Biochemist: The site on this Sphingomonas DUF1203 domain-containing protein combines a hydrophobic patch with charged side chains and loop backbone. How does a binder cover the greasy part while satisfying the polar groups around it?

The target sequence is: MAFRILGLDPAPFRPLFRLSQNELVACGARRCIVDAMPGYPDRIALRDLAVGETAILINYTHQPADTAYRASHAIFVGETSSHRADMVDAIPEALRRRPISLRAFDGRGEMTDAALSDGAVLQAAIERLFADPAVAYLHAHYAVRGCYAARIERATADLLNDGAD

The starting minibinder is: GPTRREVFAFEEAPQNIFFMLKIALLLPLQKALEEAGGFSKAEQKQIRDKFMVAYDEVERKLNKKLMEEFRAQ

Predicted structure:
């Protein structure tokens, strides 16, 4: 079975990149200068930002469902990240470097299963969780601090083969 | 079945709308507090925090409503 790993859409974050530090604070955010590599995994491009790059730290509701699993966490988004990660059957480097907690959700946003895996071998855990047809999507979290990292979906025929139709 | 773009955009669009609306409401709120005067920085933060709590409650209900309408189609 094939899978797709997605970063966040940059569009809703672009207005933040123009704000002053005072305006960012009003939104519960702040601008940071990256001072370590790795250490600032960007949720748009799913890469570790380089030393000297600028990131926005903001609380983001990554699971908005009206269930007990409704959740938010602090995330970094890179100011220069213009294109979201969209990788089929491949693990972004930021995830490959880290232990990952996978959370499996049904279409109502209820958690049905979970797995802990090293990011370098994440594919096996993804495939195992998707073997259950009740699972609609997965969320990857960086296991050490628990922060939301990425969304994972089953890849469809349209994603895998542009000539299928 | 729906294309990947249609499915992906629908699931993500409410989340993006709610995030952008939150920002669009917080900025003028902060500006109004500054222009009115008489509010310390701590009082301004307290007001923004109360707004954020109320907004999360509204967002939760709106998301539930939208998901119910999506499933009904």

Structural biologist: Its first helix lays Phe19, Ile23 and Leu27 on the patch, and its second mostly meets the target's loops. All structures and binding effects here come from scoring computer-modelled interfaces, not from measurement.

Biochemist: What happens with Arg4Leu and Phe19Trp in the binder?

Structural biologist: Binder Arg4 touches target Leu159, close to the target's own Arg4, while Phe19 nestles against target Pro12, Phe13, Leu16, Ile58 and Tyr60. Predicted binding is greatly reduced, and the variant cannot be placed reliably. Tryptophan may be too large for that cluster, but either mutation could be responsible. The start remains our reference, the design each variant is built on and compared with.

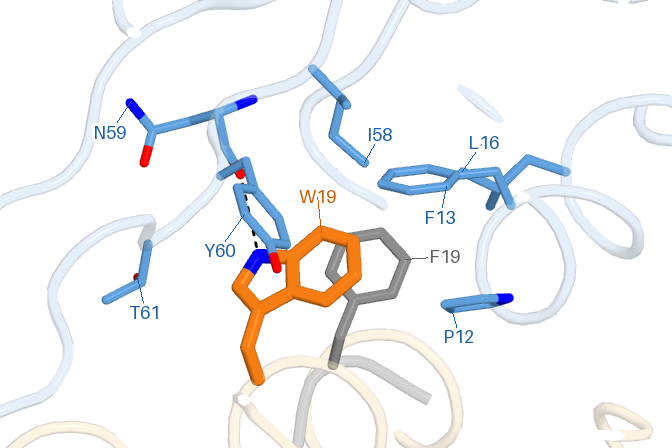
Phe19Trp is shown with the old side chain gray, the new one orange, and target residues including Phe13, Leu16 and Tyr60 blue. Throughout, dashed lines are the polar contacts of just the one model drawn; the discussion ignores those that don't recur across predictions.

Biochemist: And Met52Lys, in the second helix?

Structural biologist: Met52 has no consistent partner on the target. Predicted binding is essentially unchanged, so the reference stays. The lysine only grazes target Ala26, Cys27 and Gly28, probably too lightly to matter, and binder Gln15 loses its hydrogen bond to target Tyr60.

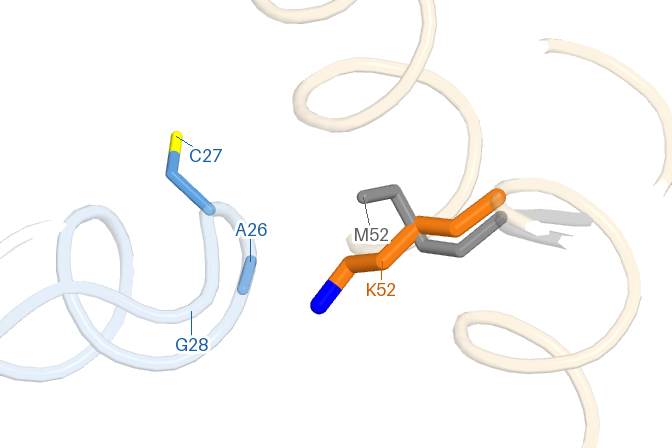
Met52Lys is shown beside target Ala26, Cys27 and Gly28.

Biochemist: What about Gln30Phe?

Structural biologist: Gln30, in the first helix, rests on target Ala26. This variant is far inferior by the score. No trustworthy bound arrangement emerges, so a poor fit for the rigid ring is only a guess.

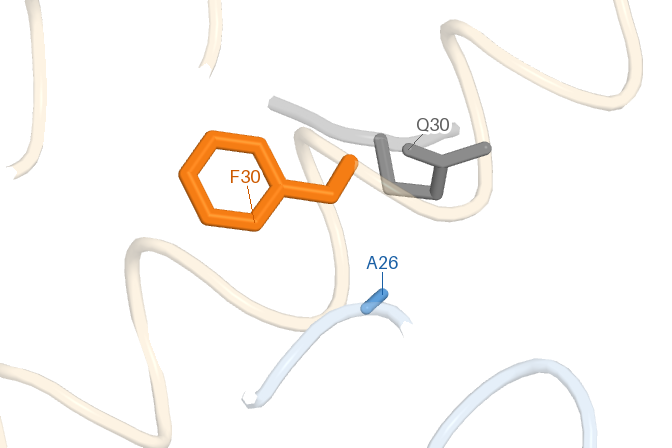
Gln30Phe is overlaid on the reference pose near target Ala26.

Biochemist: How do Glu11Asn and Leu26Tyr fare together?

Structural biologist: Both sit in the first helix. Glu11 forms a salt bridge with target Arg151, near the like charge of target Glu153, and Leu26 touches target Cys27. The pair is predicted to weaken binding sharply. Without a dependable pose, I cannot separate losing a charge pair from adding a bulky ring.

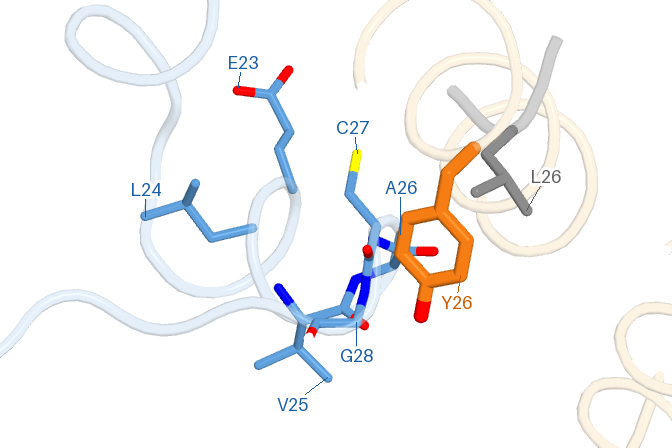
Leu26Tyr is overlaid on the reference pose beside target Glu23 through Gly28.

Biochemist: And Leu26Phe alone?

Structural biologist: It replaces that same leucine against target Cys27. Predicted binding is greatly reduced, again with no reliable placement. One aromatic substitution here is enough, which suggests limited room and makes the earlier tyrosine a plausible culprit.

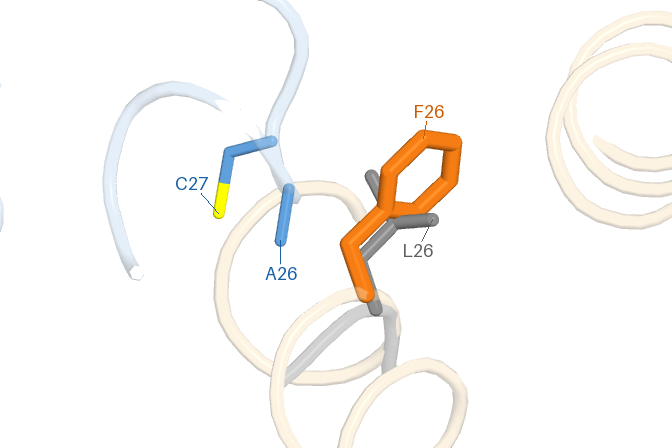
Leu26Phe is shown with target Ala26 and Cys27.

Biochemist: What do Phe8Asn and Glu57Asp do?

Structural biologist: Phe8, in the first helix, leans on target Leu6, while Glu57, in the second, has no regular contact. The variant is superior by the score and becomes the reference. Asn8 lies against target Arg151 and Glu153 and hydrogen-bonds to both. Asp57 stays unengaged, and binder Asn63 loses contact with target Pro64. An amide can both donate and accept hydrogen bonds, so Asn8 is the likelier explanation, although neither mutation is tested alone.

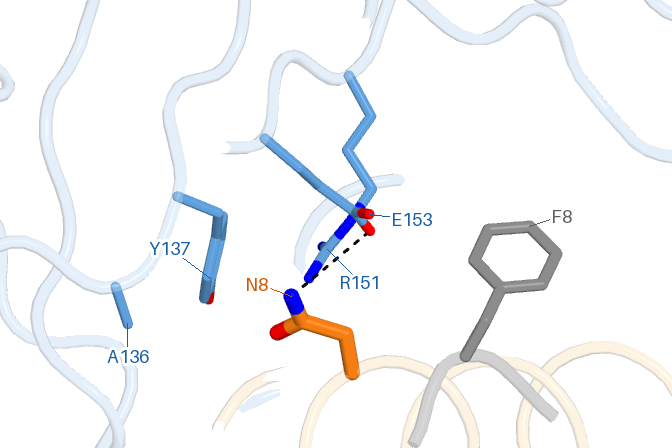
Phe8Asn is shown near target Ala136, Tyr137, Arg151 and Glu153, with the old binder overlaid on the new pose.

Biochemist: From there, what about Arg5Glu with Glu68Asp?

Structural biologist: In this reference, first-helix Arg5 touches target Leu159 and forms a salt bridge with target Asp162. Glu68, in the second helix, has no settled partner. Predicted binding is about unchanged, and neither mutation is kept. Glu5 makes no lasting contact, Asp68 just brushes target Arg108, and binder Lys64 loses a salt bridge to target Asp66. The effects may be small, or may cancel.

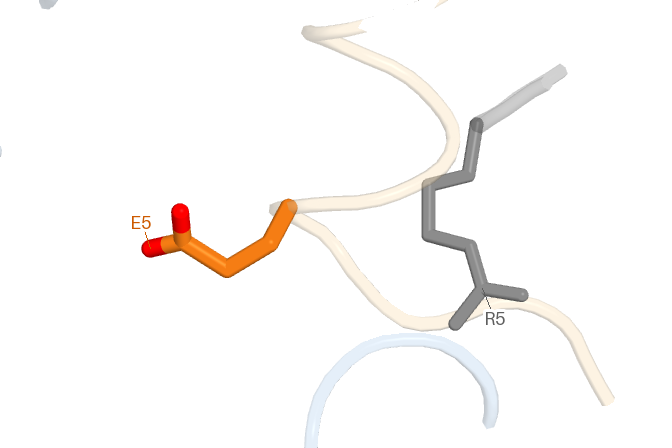
Arg5Glu is shown with the old binder overlaid on the new pose and no target residue near enough to draw.

Biochemist: What if the charge is preserved, with Arg5Lys?

Structural biologist: This replaces the arginine at target Leu159 and Asp162 with a slightly shorter cation. The variant is comparable to the reference by the score. Lysine holds neither contact, suggesting that they contribute little.

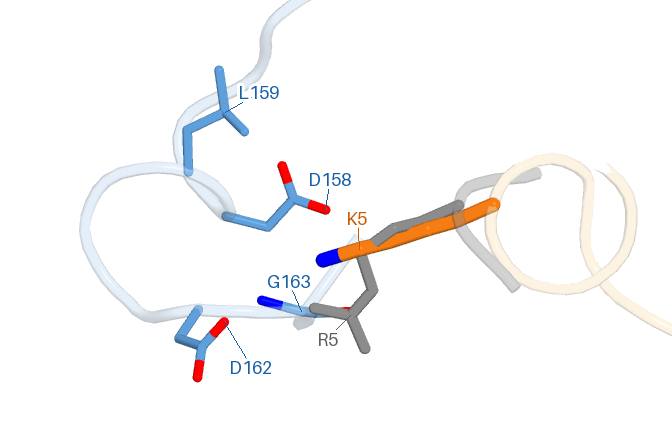
Arg5Lys is shown with target Asp158, Leu159, Asp162 and Gly163.

Biochemist: And Arg5Glu by itself?

Structural biologist: That reverses the charge paired with target Asp162. Predicted binding is again effectively unchanged, so Arg5 stays. The glutamate merely skims target Leu159. A salt bridge so near the target's chain end may be too mobile and solvated to be worth much.

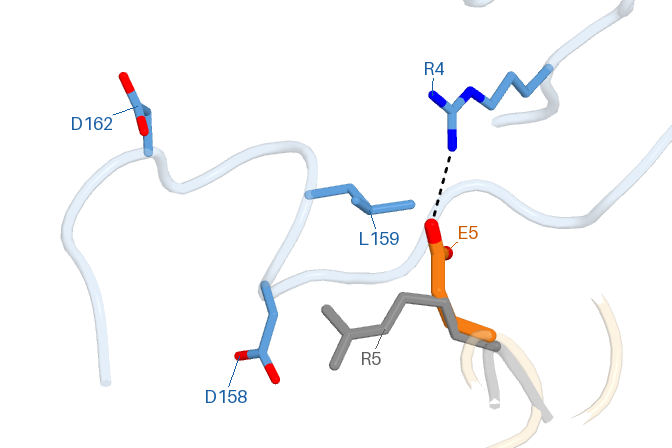
Arg5Glu is shown with the target's Arg4, Asp158, Leu159 and Asp162.

Biochemist: What about its neighbour, with Arg4Gln?

Structural biologist: In the current reference, binder Arg4 sits near another positive charge, target Arg154. The mutation is predicted to strengthen binding and is carried forward. Gln4 settles against target Ala136. A neutral, polar side chain probably relieves repulsion while remaining comfortable in water.

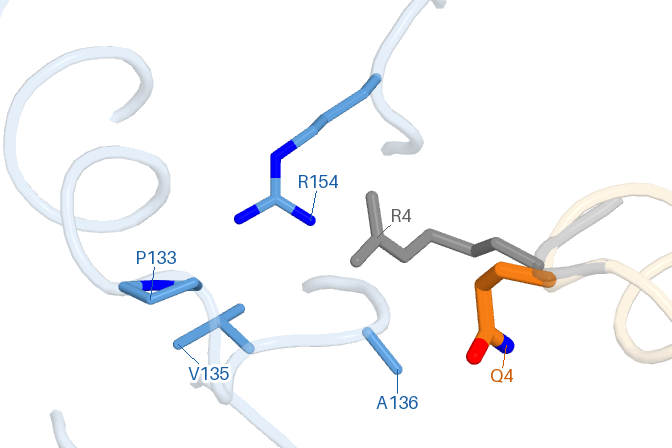
Arg4Gln is shown among target Pro133, Val135, Ala136 and Arg154.

Biochemist: How does Gln30Trp compare?

Structural biologist: Gln30 still rests on target Ala26. Predicted binding is reduced, so glutamine stays. Tryptophan reaches target Glu23 as well as Ala26, but binder Arg48 loses its packing and backbone hydrogen bond with that alanine, bonding to the backbone of target Val25 instead. Together with Gln30Phe, this suggests that large rings fit this spot poorly, even when they add contact.

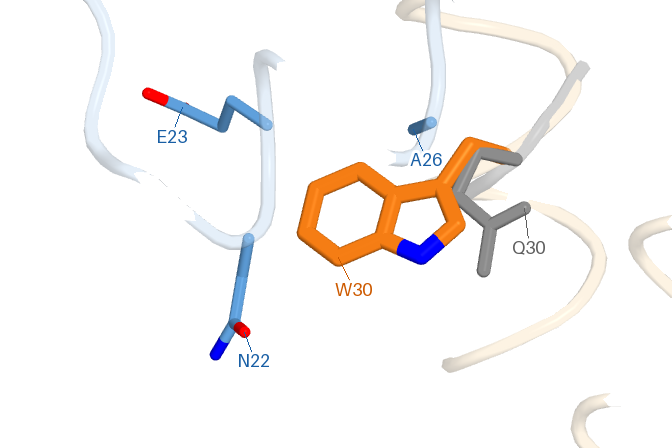
Gln30Trp is shown with target Asn22, Glu23 and Ala26.

Biochemist: What happens when Met52Lys and Glu68Asp are combined?

Structural biologist: Neither original residue engages the target consistently. Predicted binding is improved, and both mutations enter the reference. Asp68 forms a salt bridge with target Arg108, while Lys52 grazes target Ala26, Cys27 and Gly28. Binder Arg48 loses its hydrogen bond to the backbone of target Ala26, and binder Lys64 its salt bridge to target Asp66. The new charge pair may explain the gain, but each mutation also appears in an earlier, neutral variant, so neither earns sole credit.

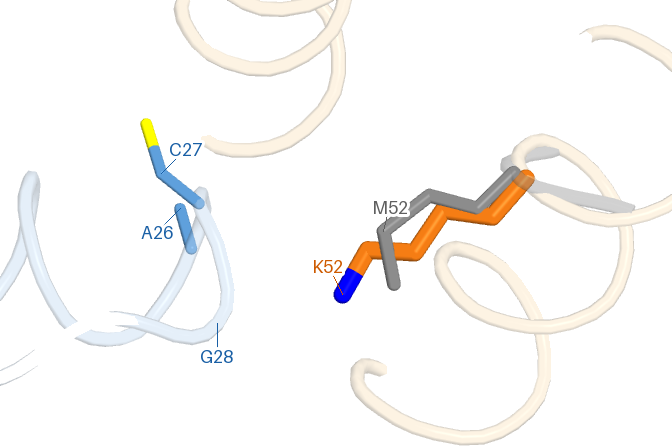
Met52Lys is shown in this variant beside target Ala26, Cys27 and Gly28.

Biochemist: And Arg71Met?

Structural biologist: Arg71, near the end of the second helix, hydrogen-bonds to the backbone of target Gly107 but lies close to the positive target Arg108. The variant is inferior by the score and is dropped. Methionine finds no stable contact, although binder Gln4 and Gln15 gain hydrogen bonds to the backbone of target Ala136 and Thr61, respectively. Arginine's hydrogen bond apparently outweighs the repulsion here.

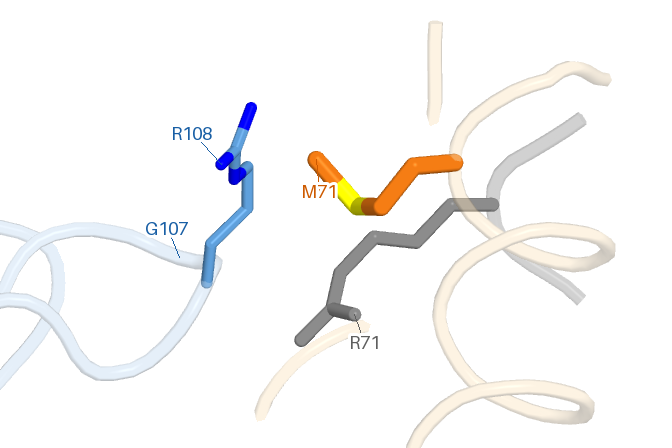
Arg71Met is shown with target Gly107 and Arg108.

Biochemist: What does Pro14Leu do?

Structural biologist: Pro14 lies within the first helix, with no persistent target contact. The mutation is predicted to strengthen binding, giving a new reference. Leucine makes no such contact either, but other binder residues adjust. Glu11 meets target Pro64, Gln15 hydrogen-bonds to the backbone of target Thr61, and Asn63 to that of target Pro64. Binder Glu12 is no longer close to the like-charged target Asp9, while Gln4 leaves target Ala136. Proline lacks the backbone NH that a helix uses, so leucine may let the helix seat its other side chains better.

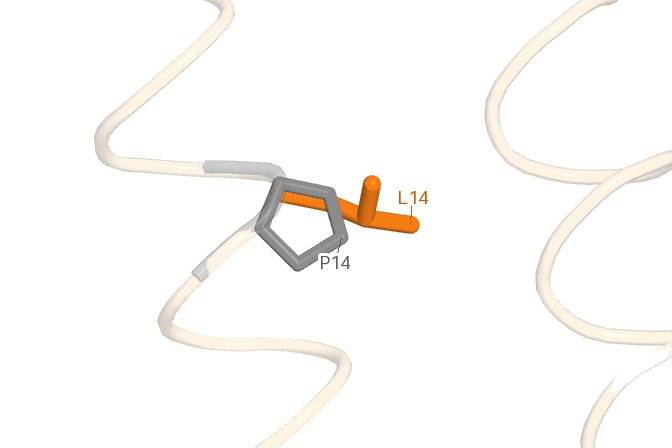
Pro14Leu is shown with no target residue close enough to draw.

Biochemist: What about Asp68Pro?

Structural biologist: Asp68 holds the salt bridge to target Arg108. Predicted binding is reduced, and aspartate stays. Proline has no steady partner, and binder Glu11 and Asn63 lose their contacts with target Pro64, though Lys64 regains its bridge to target Asp66. Both the lost charge pair and a disturbed helix could contribute.

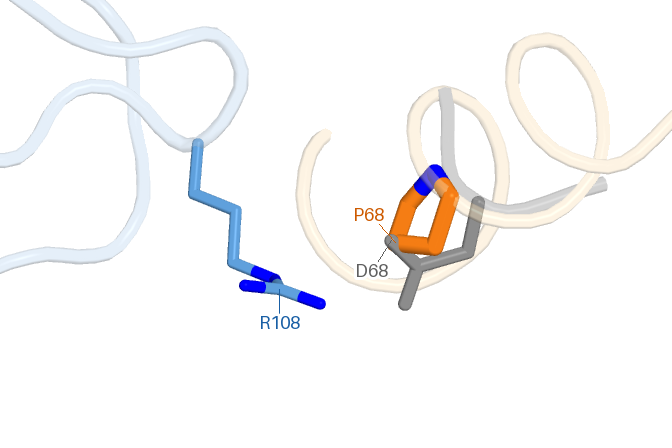
Asp68Pro is shown beside target Arg108.

Biochemist: And Glu11Gln?

Structural biologist: Glu11 now lies against target Pro64. The variant is about level by the score and is not adopted. Gln11 only brushes that proline, and binder Gln15 and Asn63 lose their hydrogen bonds to the target backbone. The charge seems dispensable here, and those bonds alone probably do not explain the gain from Pro14Leu.

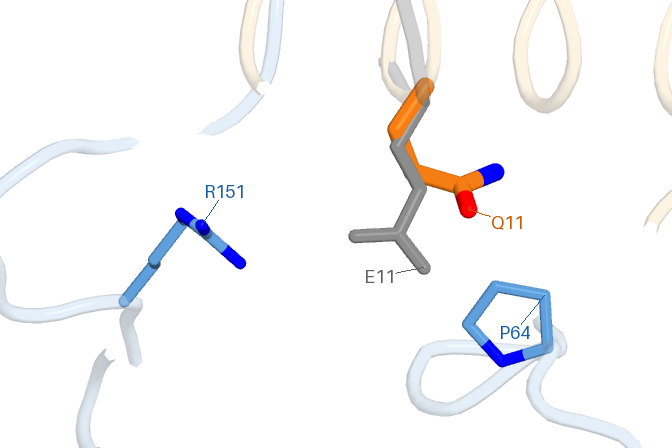
Glu11Gln is shown with target Pro64 and Arg151.

Biochemist: Which design comes out best overall?

Structural biologist: The one carrying Arg4Gln, Phe8Asn, Pro14Leu, Met52Lys, Glu57Asp and Glu68Asp. It is far superior to the start by the score, and its interface is predicted with confidence.

Its sequence is: GPTQREVNAFEEALQNIFFMLKIALLLPLQKALEEAGGFSKAEQKQIRDKFKVAYDDVERKLNKKLMDEFRAQ

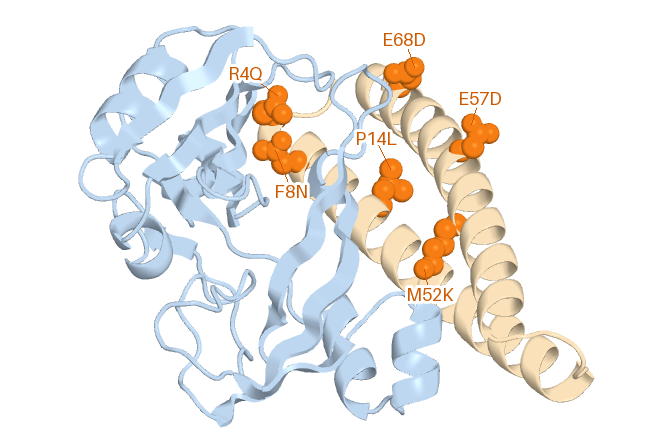
The whole final complex shows the target in pale blue and the binder in pale orange, with side chains that differ from the start as orange spheres.

Biochemist: So what does this target want from a binder?

Structural biologist: The predictions favor a hydrophobic centre ringed by matched polar groups. Binder Phe19 covers target Pro12, Phe13, Leu16, Ile58 and Tyr60, with binder Met20, Ile23 and Leu27 extending the cover, though none of these is varied alone.

Around it, they favor a small amide at binder position 8 for target Arg151 and Glu153, aspartate at 68 for target Arg108, and arginine at 71 for the backbone of target Gly107. The model also keeps untested salt bridges from binder Glu12 to target Arg84, binder Asp56 and Glu59 to target Arg70, and binder Arg60 to target Asp66. Within the binder, neutral glutamine is preferred to arginine at 4 and helix-friendly leucine to proline at 14, while charge at 5 and 11 seems to matter little.

The predictions disfavor aromatic rings at binder positions 26 and 30, proline at 14 or 68, and, less certainly, enlarging Phe19 to tryptophan.